# Fitting a nanobody to a Fictibacillus protein

Target, the group-specific protein from Fictibacillus (possibly one domain of it): MKPSNIENYLDYLSSKGIRFEDGQVQFFLFGKHYCDASDVQVECAIEWMLKHQFGFDPSYFIELLKRLKEENAVSKKEAYHLFNRITSQSKKHA

Starting nanobody: QVQLVESGGGLVQAGGSLRLSCAASGSISSLSIFGWYRQAPGKQRELVAAINYEGSTLYADSVKGRFTLSRDNAKNTVYLQMNSLKPEDTAVYYCNVFQRTSYWGQGTQVTVSS

The two are predicted to dock like this:
């Protein structure tokens, strides 16, 4: 299992053909700083953003991090559980 | 080191407009992100808008459609155009630049009267 940190995660994504420009990476680092988020939380938010948005969406990314912090969801399992709940609620009301 | 100077705050009636400016001096990276934050009395400081070197922006939901953030890289200056102002926009607005760590301005007061 890879160590959990943003650099390794982004390298992994790049190996799968998913690359972010430097300015986009800086938004991820900005979000980590602003939300006081762990690397695991950031990785989960990036993954969810990629699945549910068409590309880079920094506002969505930041909102996911804020929700993780508000709900104190610190593990990968907790994060995905929260994100599933949020996404299901949005689809229900759309 | 980086120093930030905000300007443009003041008192305005609801529905009015203000334009905030923030000029940075010192070494500003092409990987920097400028942001505006605000803090109302008794509340936590919250992000209002941010912009990267290439001009990509994000906005808090509460200000989308009303506020526009722009950046002049030659002058290392950002502008926050604030339209359709509401009393709940009343706060001290802080300029921030993030490039490895955050640098903060002193803040500028925005007061929106009803």
């Amino acid at each position: 299992m890879k160590p959990s940190n943003i650099e390794n995660y982004l390298d992994y994504l790049s190996s799968k053909g998913i690359r972010f420009e430097d300015g986009q990476v800086q938004f991820f680092l900005f979000g980590k700083h602003y939300c006081d988020a762990s690397d695991v939380q950031v990785e989960c938010a990036i993954e969810w953003m990629l699945k549910h948005q068409f590309g880079f969406d920094p506002s969505y990314f930041i909102e996911l991090l804020k929700r993780l912090k508000e709900e104190n969801a610190v593990s990968k399992k907790e994060a995905y559980h929260l994100f599933n709940r949020i996404t299901s609620q949005s689809k229900k009301h759309a | 080191q980086v120093q930030l100077v905000e300007s443009g705050g003041g008192l305005v009636q609801a529905g009015g407009s203000l334009r905030l400016s923030c000029a940075a001096s010192g070494s500003i990276s092409s990987l920097s992100i400028f942001g505006w934050y605000r803090q109302a009395p008794g509340k936590q400081r919250e992000l209002v808008a941010a912009i990267n070197y290439e001009g990509s922006t994000l906005y808090a939901d509460s200000v989308k459609g009303r506020f526009t953030l722009s950046r002049d890289n030659a002058k290392n200056t950002v502008y926050l155009q604030m339209n359709s102002l509401k009393p709940e926009d009343t706060a001290v607005y802080y300029c921030n630049v993030f490039q490895r760590t955050s640098y903060w301005g002193q803040g500028t007061q925005v007061t929106v009267s009803s």

Residues are numbered sequentially along each chain, not by an antibody scheme. All structures and binding changes were computed, and none was measured.

The site was a largely helical surface with an aromatic patch formed by target Phe27, Phe30 and Tyr34. Binder Ile33, Ala50 and Asn52, with framework Tyr37 and Leu47, covered this patch. Around it, CDR1 Leu31 met target Asp22 and Gln26, CDR2 Leu58 reached target Pro58 and Ser59, and CDR3 Phe98 and Ser102 met target His33.

Each step altered the incumbent, the best design so far, and only improvements were carried forward.

## CDR2 and CDR3 around the aromatic patch

When I51V/S56F was modeled, the complex was destabilized. Binder Val51 lost isoleucine's faint contact with target Phe27, while the binder's new Phe56 settled against the target's own Phe56. Neither change could be blamed separately.

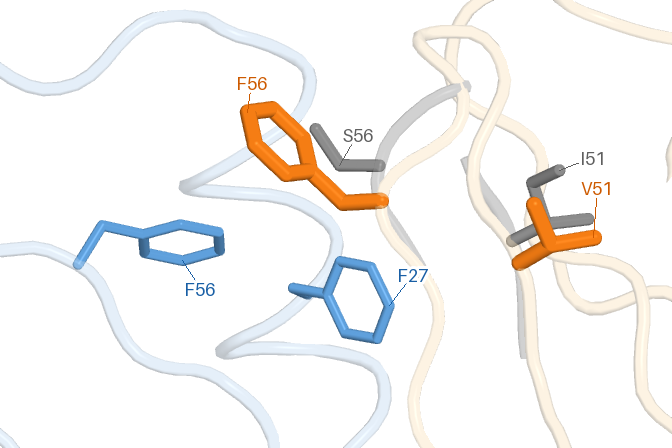
I51V/S56F near target Phe27 and Phe56, with old side chains gray, new ones orange and target residues blue. Throughout, dashed lines are the polar contacts of just the one model drawn; the text follows the consensus of the predictions, so the two can differ.

For N52A/S102N, predicted binding was far lower. Binder Asn52 had rested on target Phe27, and binder Ser102 had hydrogen-bonded to target His33. The variant could not be placed reliably, so its contacts were unknown.

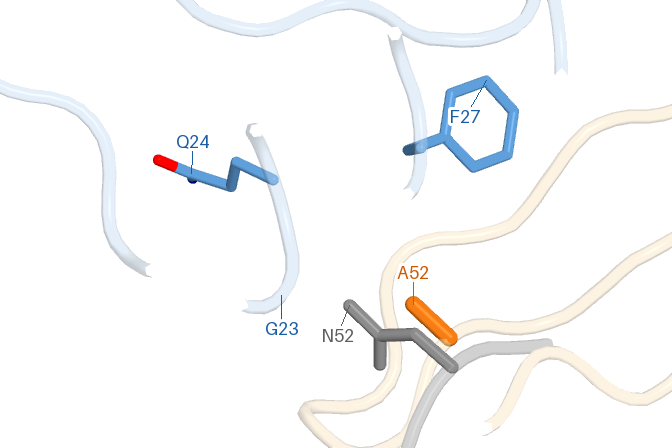
N52A beside target Gly23, Gln24 and Phe27.

Relative to the incumbent, T57W reduced predicted binding. Binder Thr57 had grazed target Pro58, and the much larger tryptophan only brushed that residue and target Phe27. An unfavorable approach between binder Asp61 and target Glu63 disappeared, so the contacts did not explain the loss.

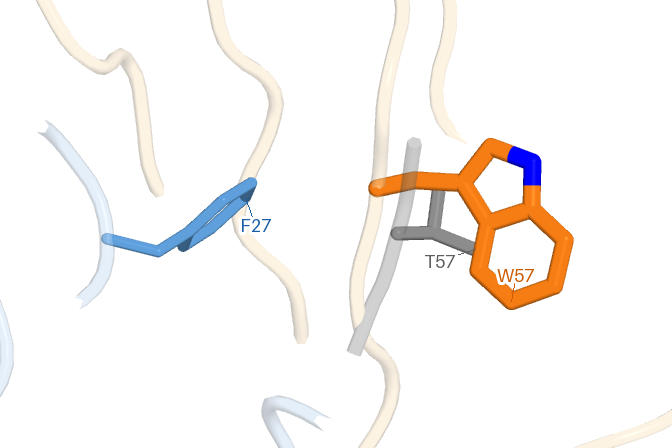
T57W beside target Phe27.

Predicted affinity after L58I/F98L was greatly reduced. Binder Leu58 had lain against target Phe27, Pro58 and Ser59, and binder Phe98 against target Leu29, Phe30 and His33. No dependable pose emerged. Both replacements were hydrophobic, suggesting that shape or size mattered at one or both positions.

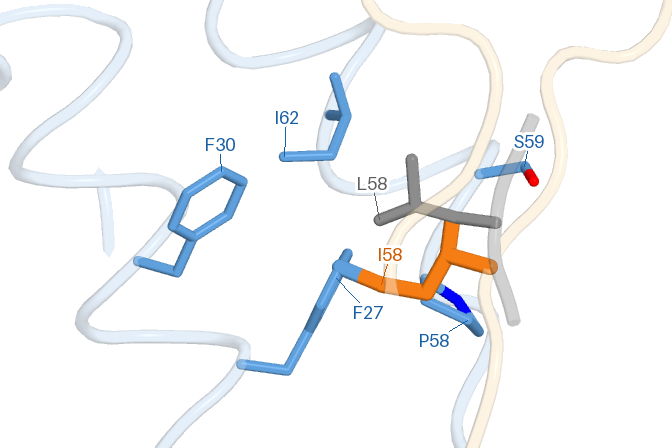
L58I among target Phe27, Phe30, Pro58, Ser59 and Ile62.

With S102Y swapped in, the nanobody ended up a weaker predicted binder. Serine's hydrogen bond to target His33 gave way to a ring that lay against target Phe30 and His33 and bonded to the backbone of target Tyr34. The added contacts apparently did not repay the cost of accommodating it.

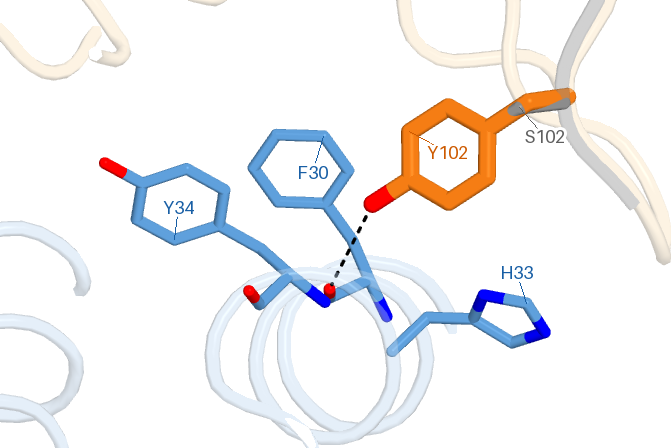
S102Y beside target Phe30, His33 and Tyr34.

With N52T, modeled binding deteriorated. Binder Thr52 only skimmed target Phe27. Binder Leu58 left target Phe27 and Pro58 for Ile62, and binder Leu47 lost its backbone hydrogen bond to target Tyr34. Threonine branches close to the backbone and may have shifted the whole interface.

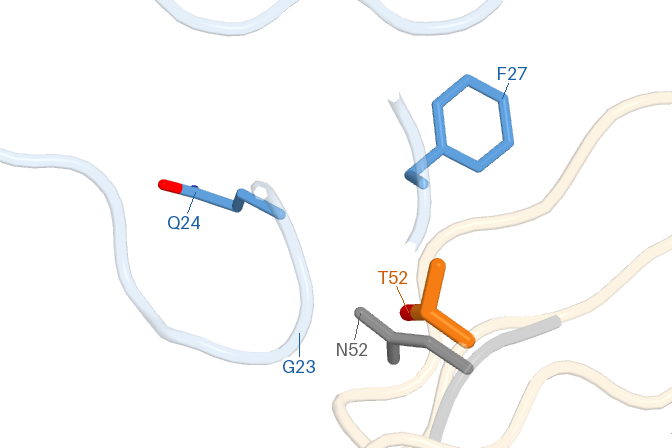
N52T beside target Gly23, Gln24 and Phe27.

When S56Y was modeled, the complex became less stable. Where serine had scarcely reached target Phe27, tyrosine contacted target Phe27, Phe56 and Pro58 and hydrogen-bonded to the Phe56 backbone. However, binder Leu31 lost target Asp22, and binder Phe98 lost target Leu29. A bulky ring here may have gained local contact at the expense of overall fit.

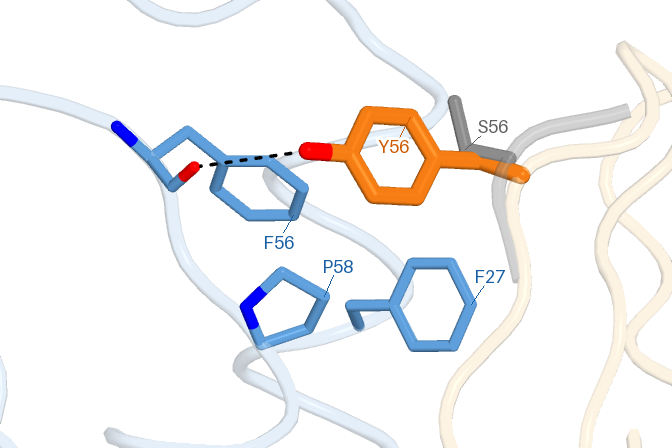
S56Y beside target Phe27, Phe56 and Pro58.

## The surfaces around target His33 and Pro58

For S56D/F98W, predicted binding was higher, and the variant replaced the starting design as incumbent. Binder Asp56 nestled against target Phe27 and Phe56, while binder Trp98 offered a broader ring to target Leu29, Phe30 and His33. Binder Asn52 and Leu58 gained contact with target Gly23 and Ile62, respectively, although binder Ser102 lost its hydrogen bond. Fuller packing plausibly explained the gain, but neither change was tested alone.

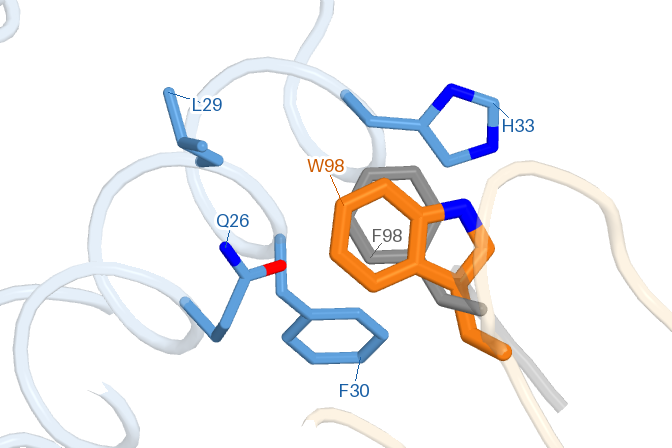
F98W among target Gln26, Leu29, Phe30 and His33.

L58Y improved predicted binding relative to the incumbent and was carried forward. Tyrosine preserved leucine's contacts with target Phe27, Pro58, Ser59 and Ile62 and added a hydrogen bond to target Glu63. A ring with a polar tip probably suited this hydrophobic surface and its charged border.

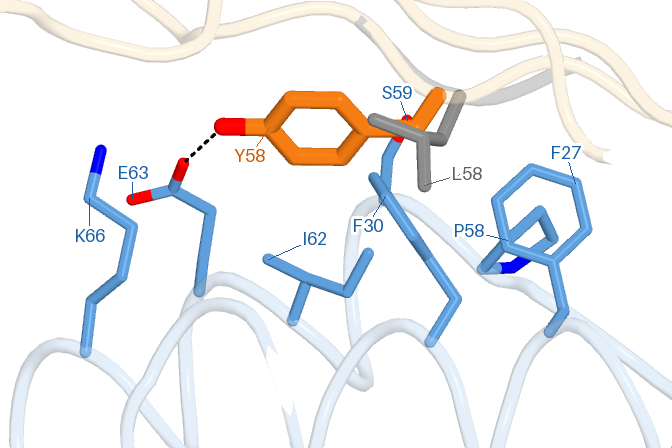
L58Y among target Phe27, Pro58, Ser59, Ile62 and Glu63.

Computed affinity after Y58N/S102Y fell sharply. Binder Asn58 hydrogen-bonded to target Ser59 but gave up target Pro58 and Glu63. Binder Tyr102 leaned on target His33 while binder Trp98 lost that contact, suggesting that the two rings competed for it.

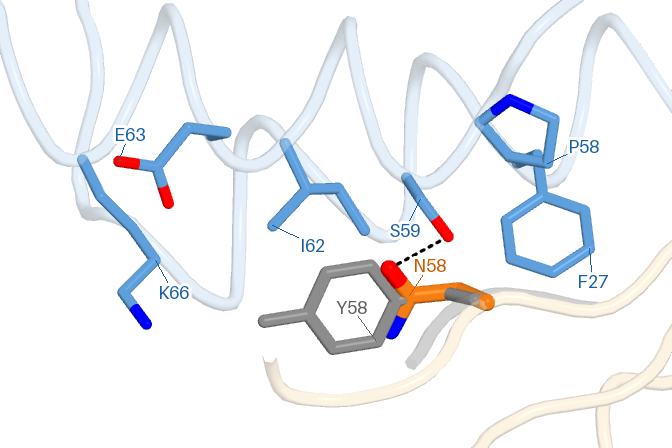
Y58N among target Phe27, Pro58, Ser59, Ile62 and Glu63.

## CDR1 and its neighboring loops

Swapping in I33S/I51L left a much weaker predicted binder, with no trustworthy pose. Binder Ile33 had spanned target Gln26, Phe27 and Phe30, whereas binder Ile51 had hardly touched the target. Putting a small polar serine at the hydrophobic center was the likelier cause, though it was not isolated.

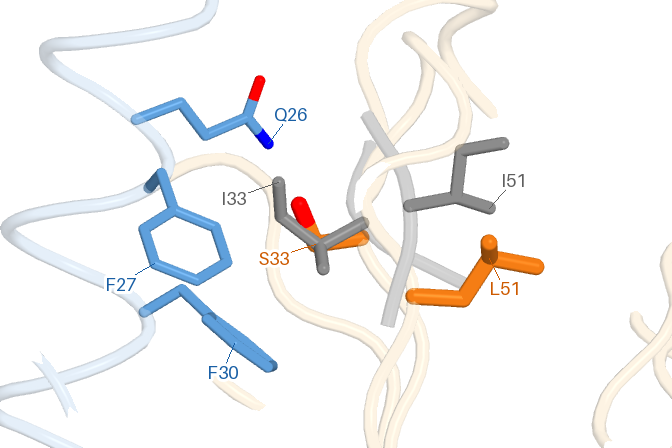
I33S/I51L near target Gln26, Phe27 and Phe30.

With L31A/W98E, modeled binding deteriorated severely. Binder Ala31 kept target Gln26 but no longer reached Asp22, and binder Glu98 kept target Phe30 but lost Leu29 and His33. Both changes removed nonpolar surface, and a carboxylate was probably costly to bury against a phenyl ring.

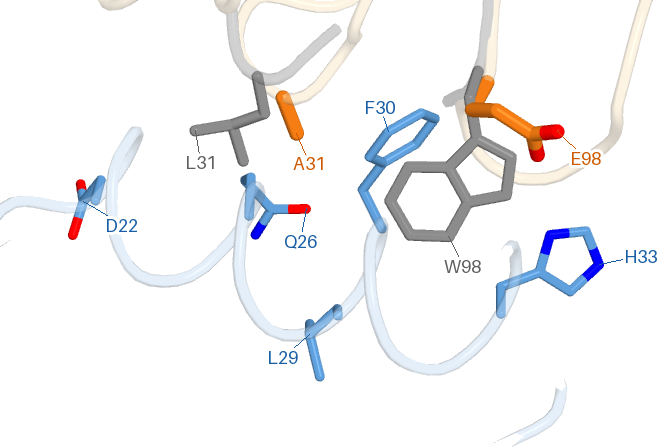
L31A/W98E near target Asp22, Gln26, Leu29, Phe30 and His33.

When S102A was modeled, the complex was destabilized. Binder Ser102 by then only brushed target His33, and alanine made no lasting contact. The hydroxyl seemed useful, although so faint a contact did not fully explain why.

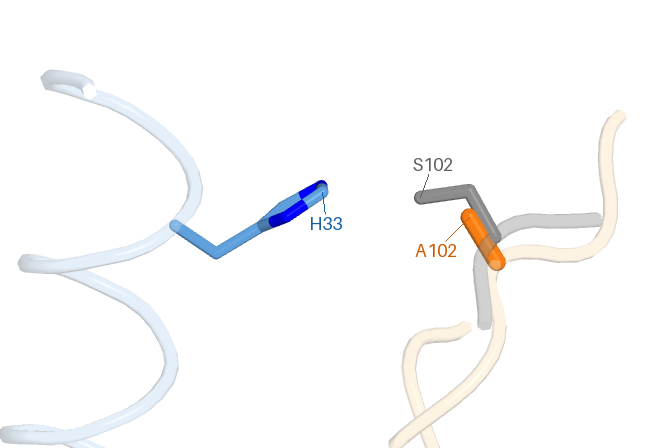
S102A beside target His33.

For L31Y/N52H, expected binding was much lower. Binder Leu31 had contacted target Asp22 and Gln26, and binder Asn52 had rested on target Phe27 while hydrogen-bonding to the backbone of target Gly23. The larger rings may have crowded this helix, but the variant's placement was too uncertain to tell.

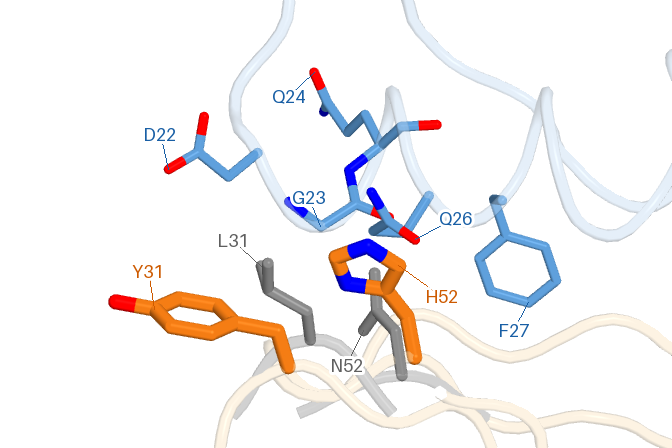
L31Y/N52H laid onto the incumbent's pose, near target Asp22, Gly23, Gln24, Gln26 and Phe27.

## CDR2 and the rim of the site

D56N/T57I did essentially nothing to predicted binding, and the incumbent stayed. Binder Asn56 met target Phe27 and Phe56 as aspartate had, binder Ile57 remained marginal, and binder Leu31 gained a backbone hydrogen bond to target Gln26. Negative charge at binder position 56 therefore appeared dispensable.

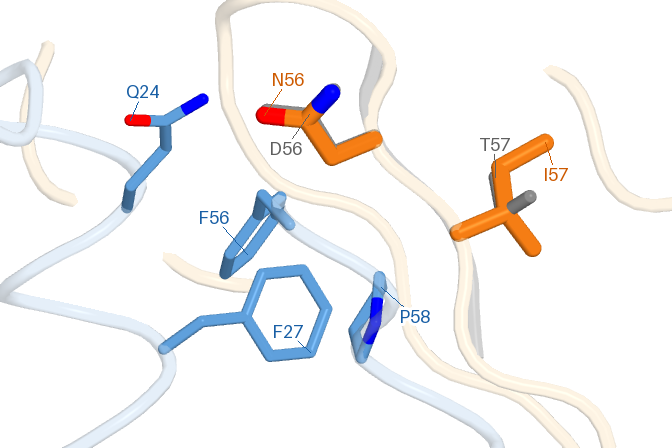
D56N/T57I near target Gln24, Phe27, Phe56 and Pro58.

Predicted affinity after L31V/Y58N was greatly reduced, and no reliable pose was found. The changes shortened the binder side chains that had reached target Asp22 on one flank and target Ile62 and Glu63 on the other. Both steps containing Y58N fared poorly, though each included another change.

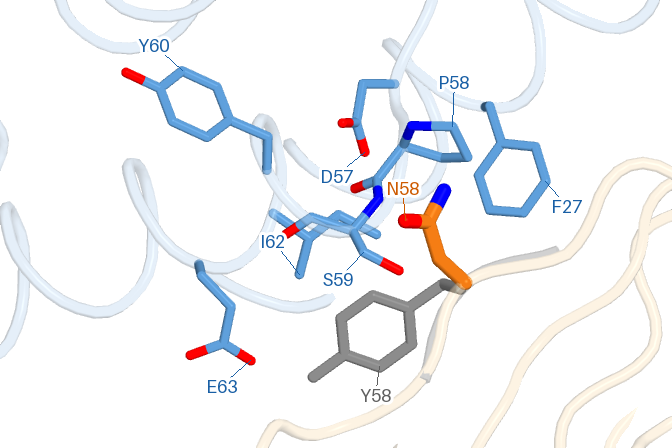
Y58N laid onto the incumbent's pose, near target Phe27, Pro58, Ser59, Ile62 and Glu63.

With I51V/S102I swapped in, the nanobody became a far weaker predicted binder. Neither new side chain kept its predecessor's light touch on the target. Binder Ile33 also lost target Gln26, binder Ala50 lost target Phe27, and binder Asn52 lost its bond to target Gly23. These peripheral positions may have helped align the central ones.

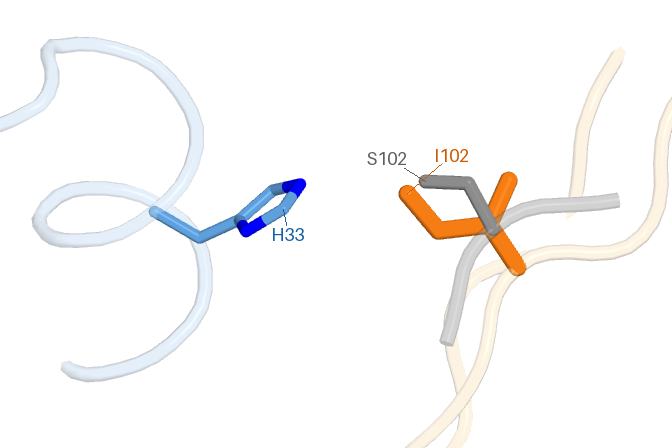
S102I beside target His33.

With F34M/E54I, modeled binding improved over the incumbent, and both changes were kept. Binder Glu54 had sat close to the similarly charged target Glu21, whereas isoleucine packed against it. Relief of repulsion was the natural inference. Binder position 34 made no persistent contact before or after, but an indirect contribution could not be excluded.

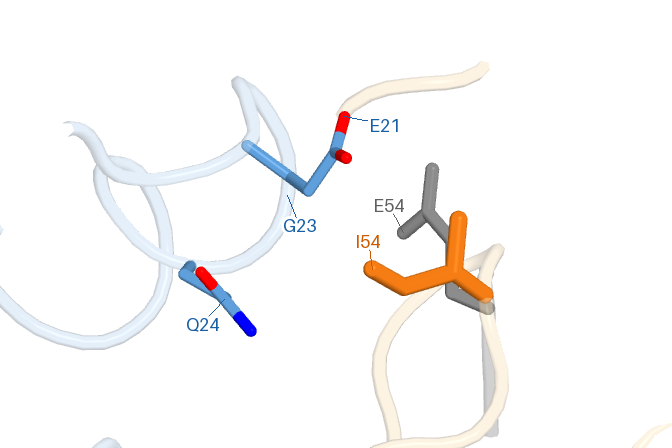
E54I beside target Glu21, Gly23 and Gln24.

When Y58M/R100W was modeled, the complex was strongly destabilized. Binder Met58 touched the same target residues as tyrosine, whose bond to target Glu63 was already absent in this incumbent. Binder position 100 made no steady contact with either side chain. The contacts thus left the loss unexplained.

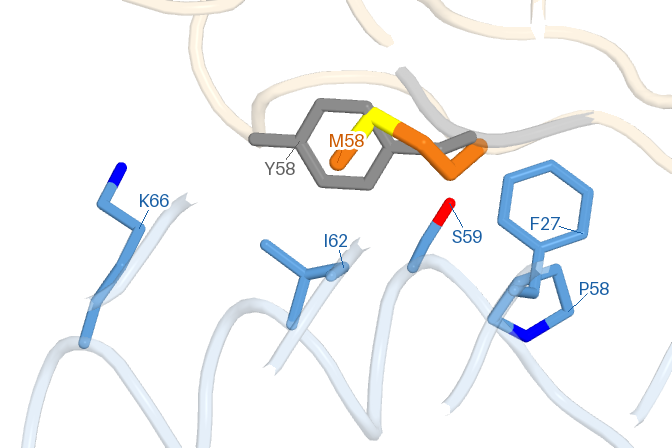
Y58M among target Phe27, Pro58, Ser59, Ile62 and Lys66.

## The whole interface

The best design carried F34M/E54I/S56D/L58Y/F98W and was predicted to bind far better than the start, with a confidently modeled interface.

Final nanobody: QVQLVESGGGLVQAGGSLRLSCAASGSISSLSIMGWYRQAPGKQRELVAAINYIGDTYYADSVKGRFTLSRDNAKNTVYLQMNSLKPEDTAVYYCNVWQRTSYWGQGTQVTVSS

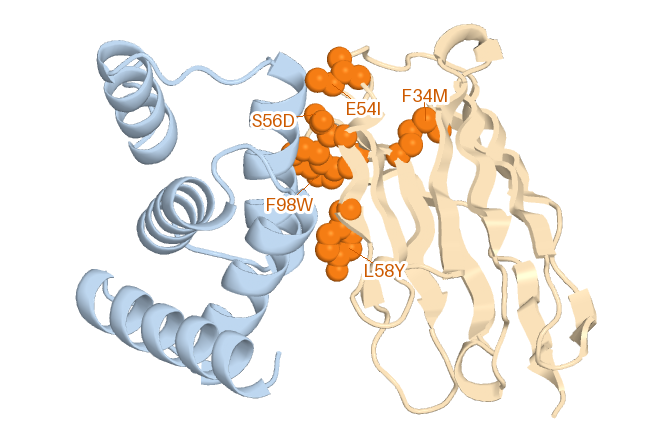
The final complex, with the target pale blue, the binder pale orange and side chains that differ from the start as orange spheres.

The predictions favored hydrophobic cover for target Phe27, Phe30 and Tyr34, supplied by binder Ile33, Tyr37, Leu47 and Ala50. Large aromatics flanked this center: binder Tyr58 toward target Pro58 and Ile62, and binder Trp98 toward target Leu29 and His33. Elsewhere on the binder, they favored leucine at 31, asparagine at 52 to bond with the target backbone, a compact aspartate or asparagine at 56, and serine at 102. Beside target Glu21, they preferred an uncharged binder Ile54, tested only together with Met34.

The changes to avoid, according to the predictions, were aromatics at binder positions 56, 57 and 102 and replacement of Asn52. Paired changes also argued against replacing binder Leu31 or Ile51, keeping an acid at 54, or placing smaller side chains at 33, 58 or 98. Extra contact at the rim did not pay when established packing was lost.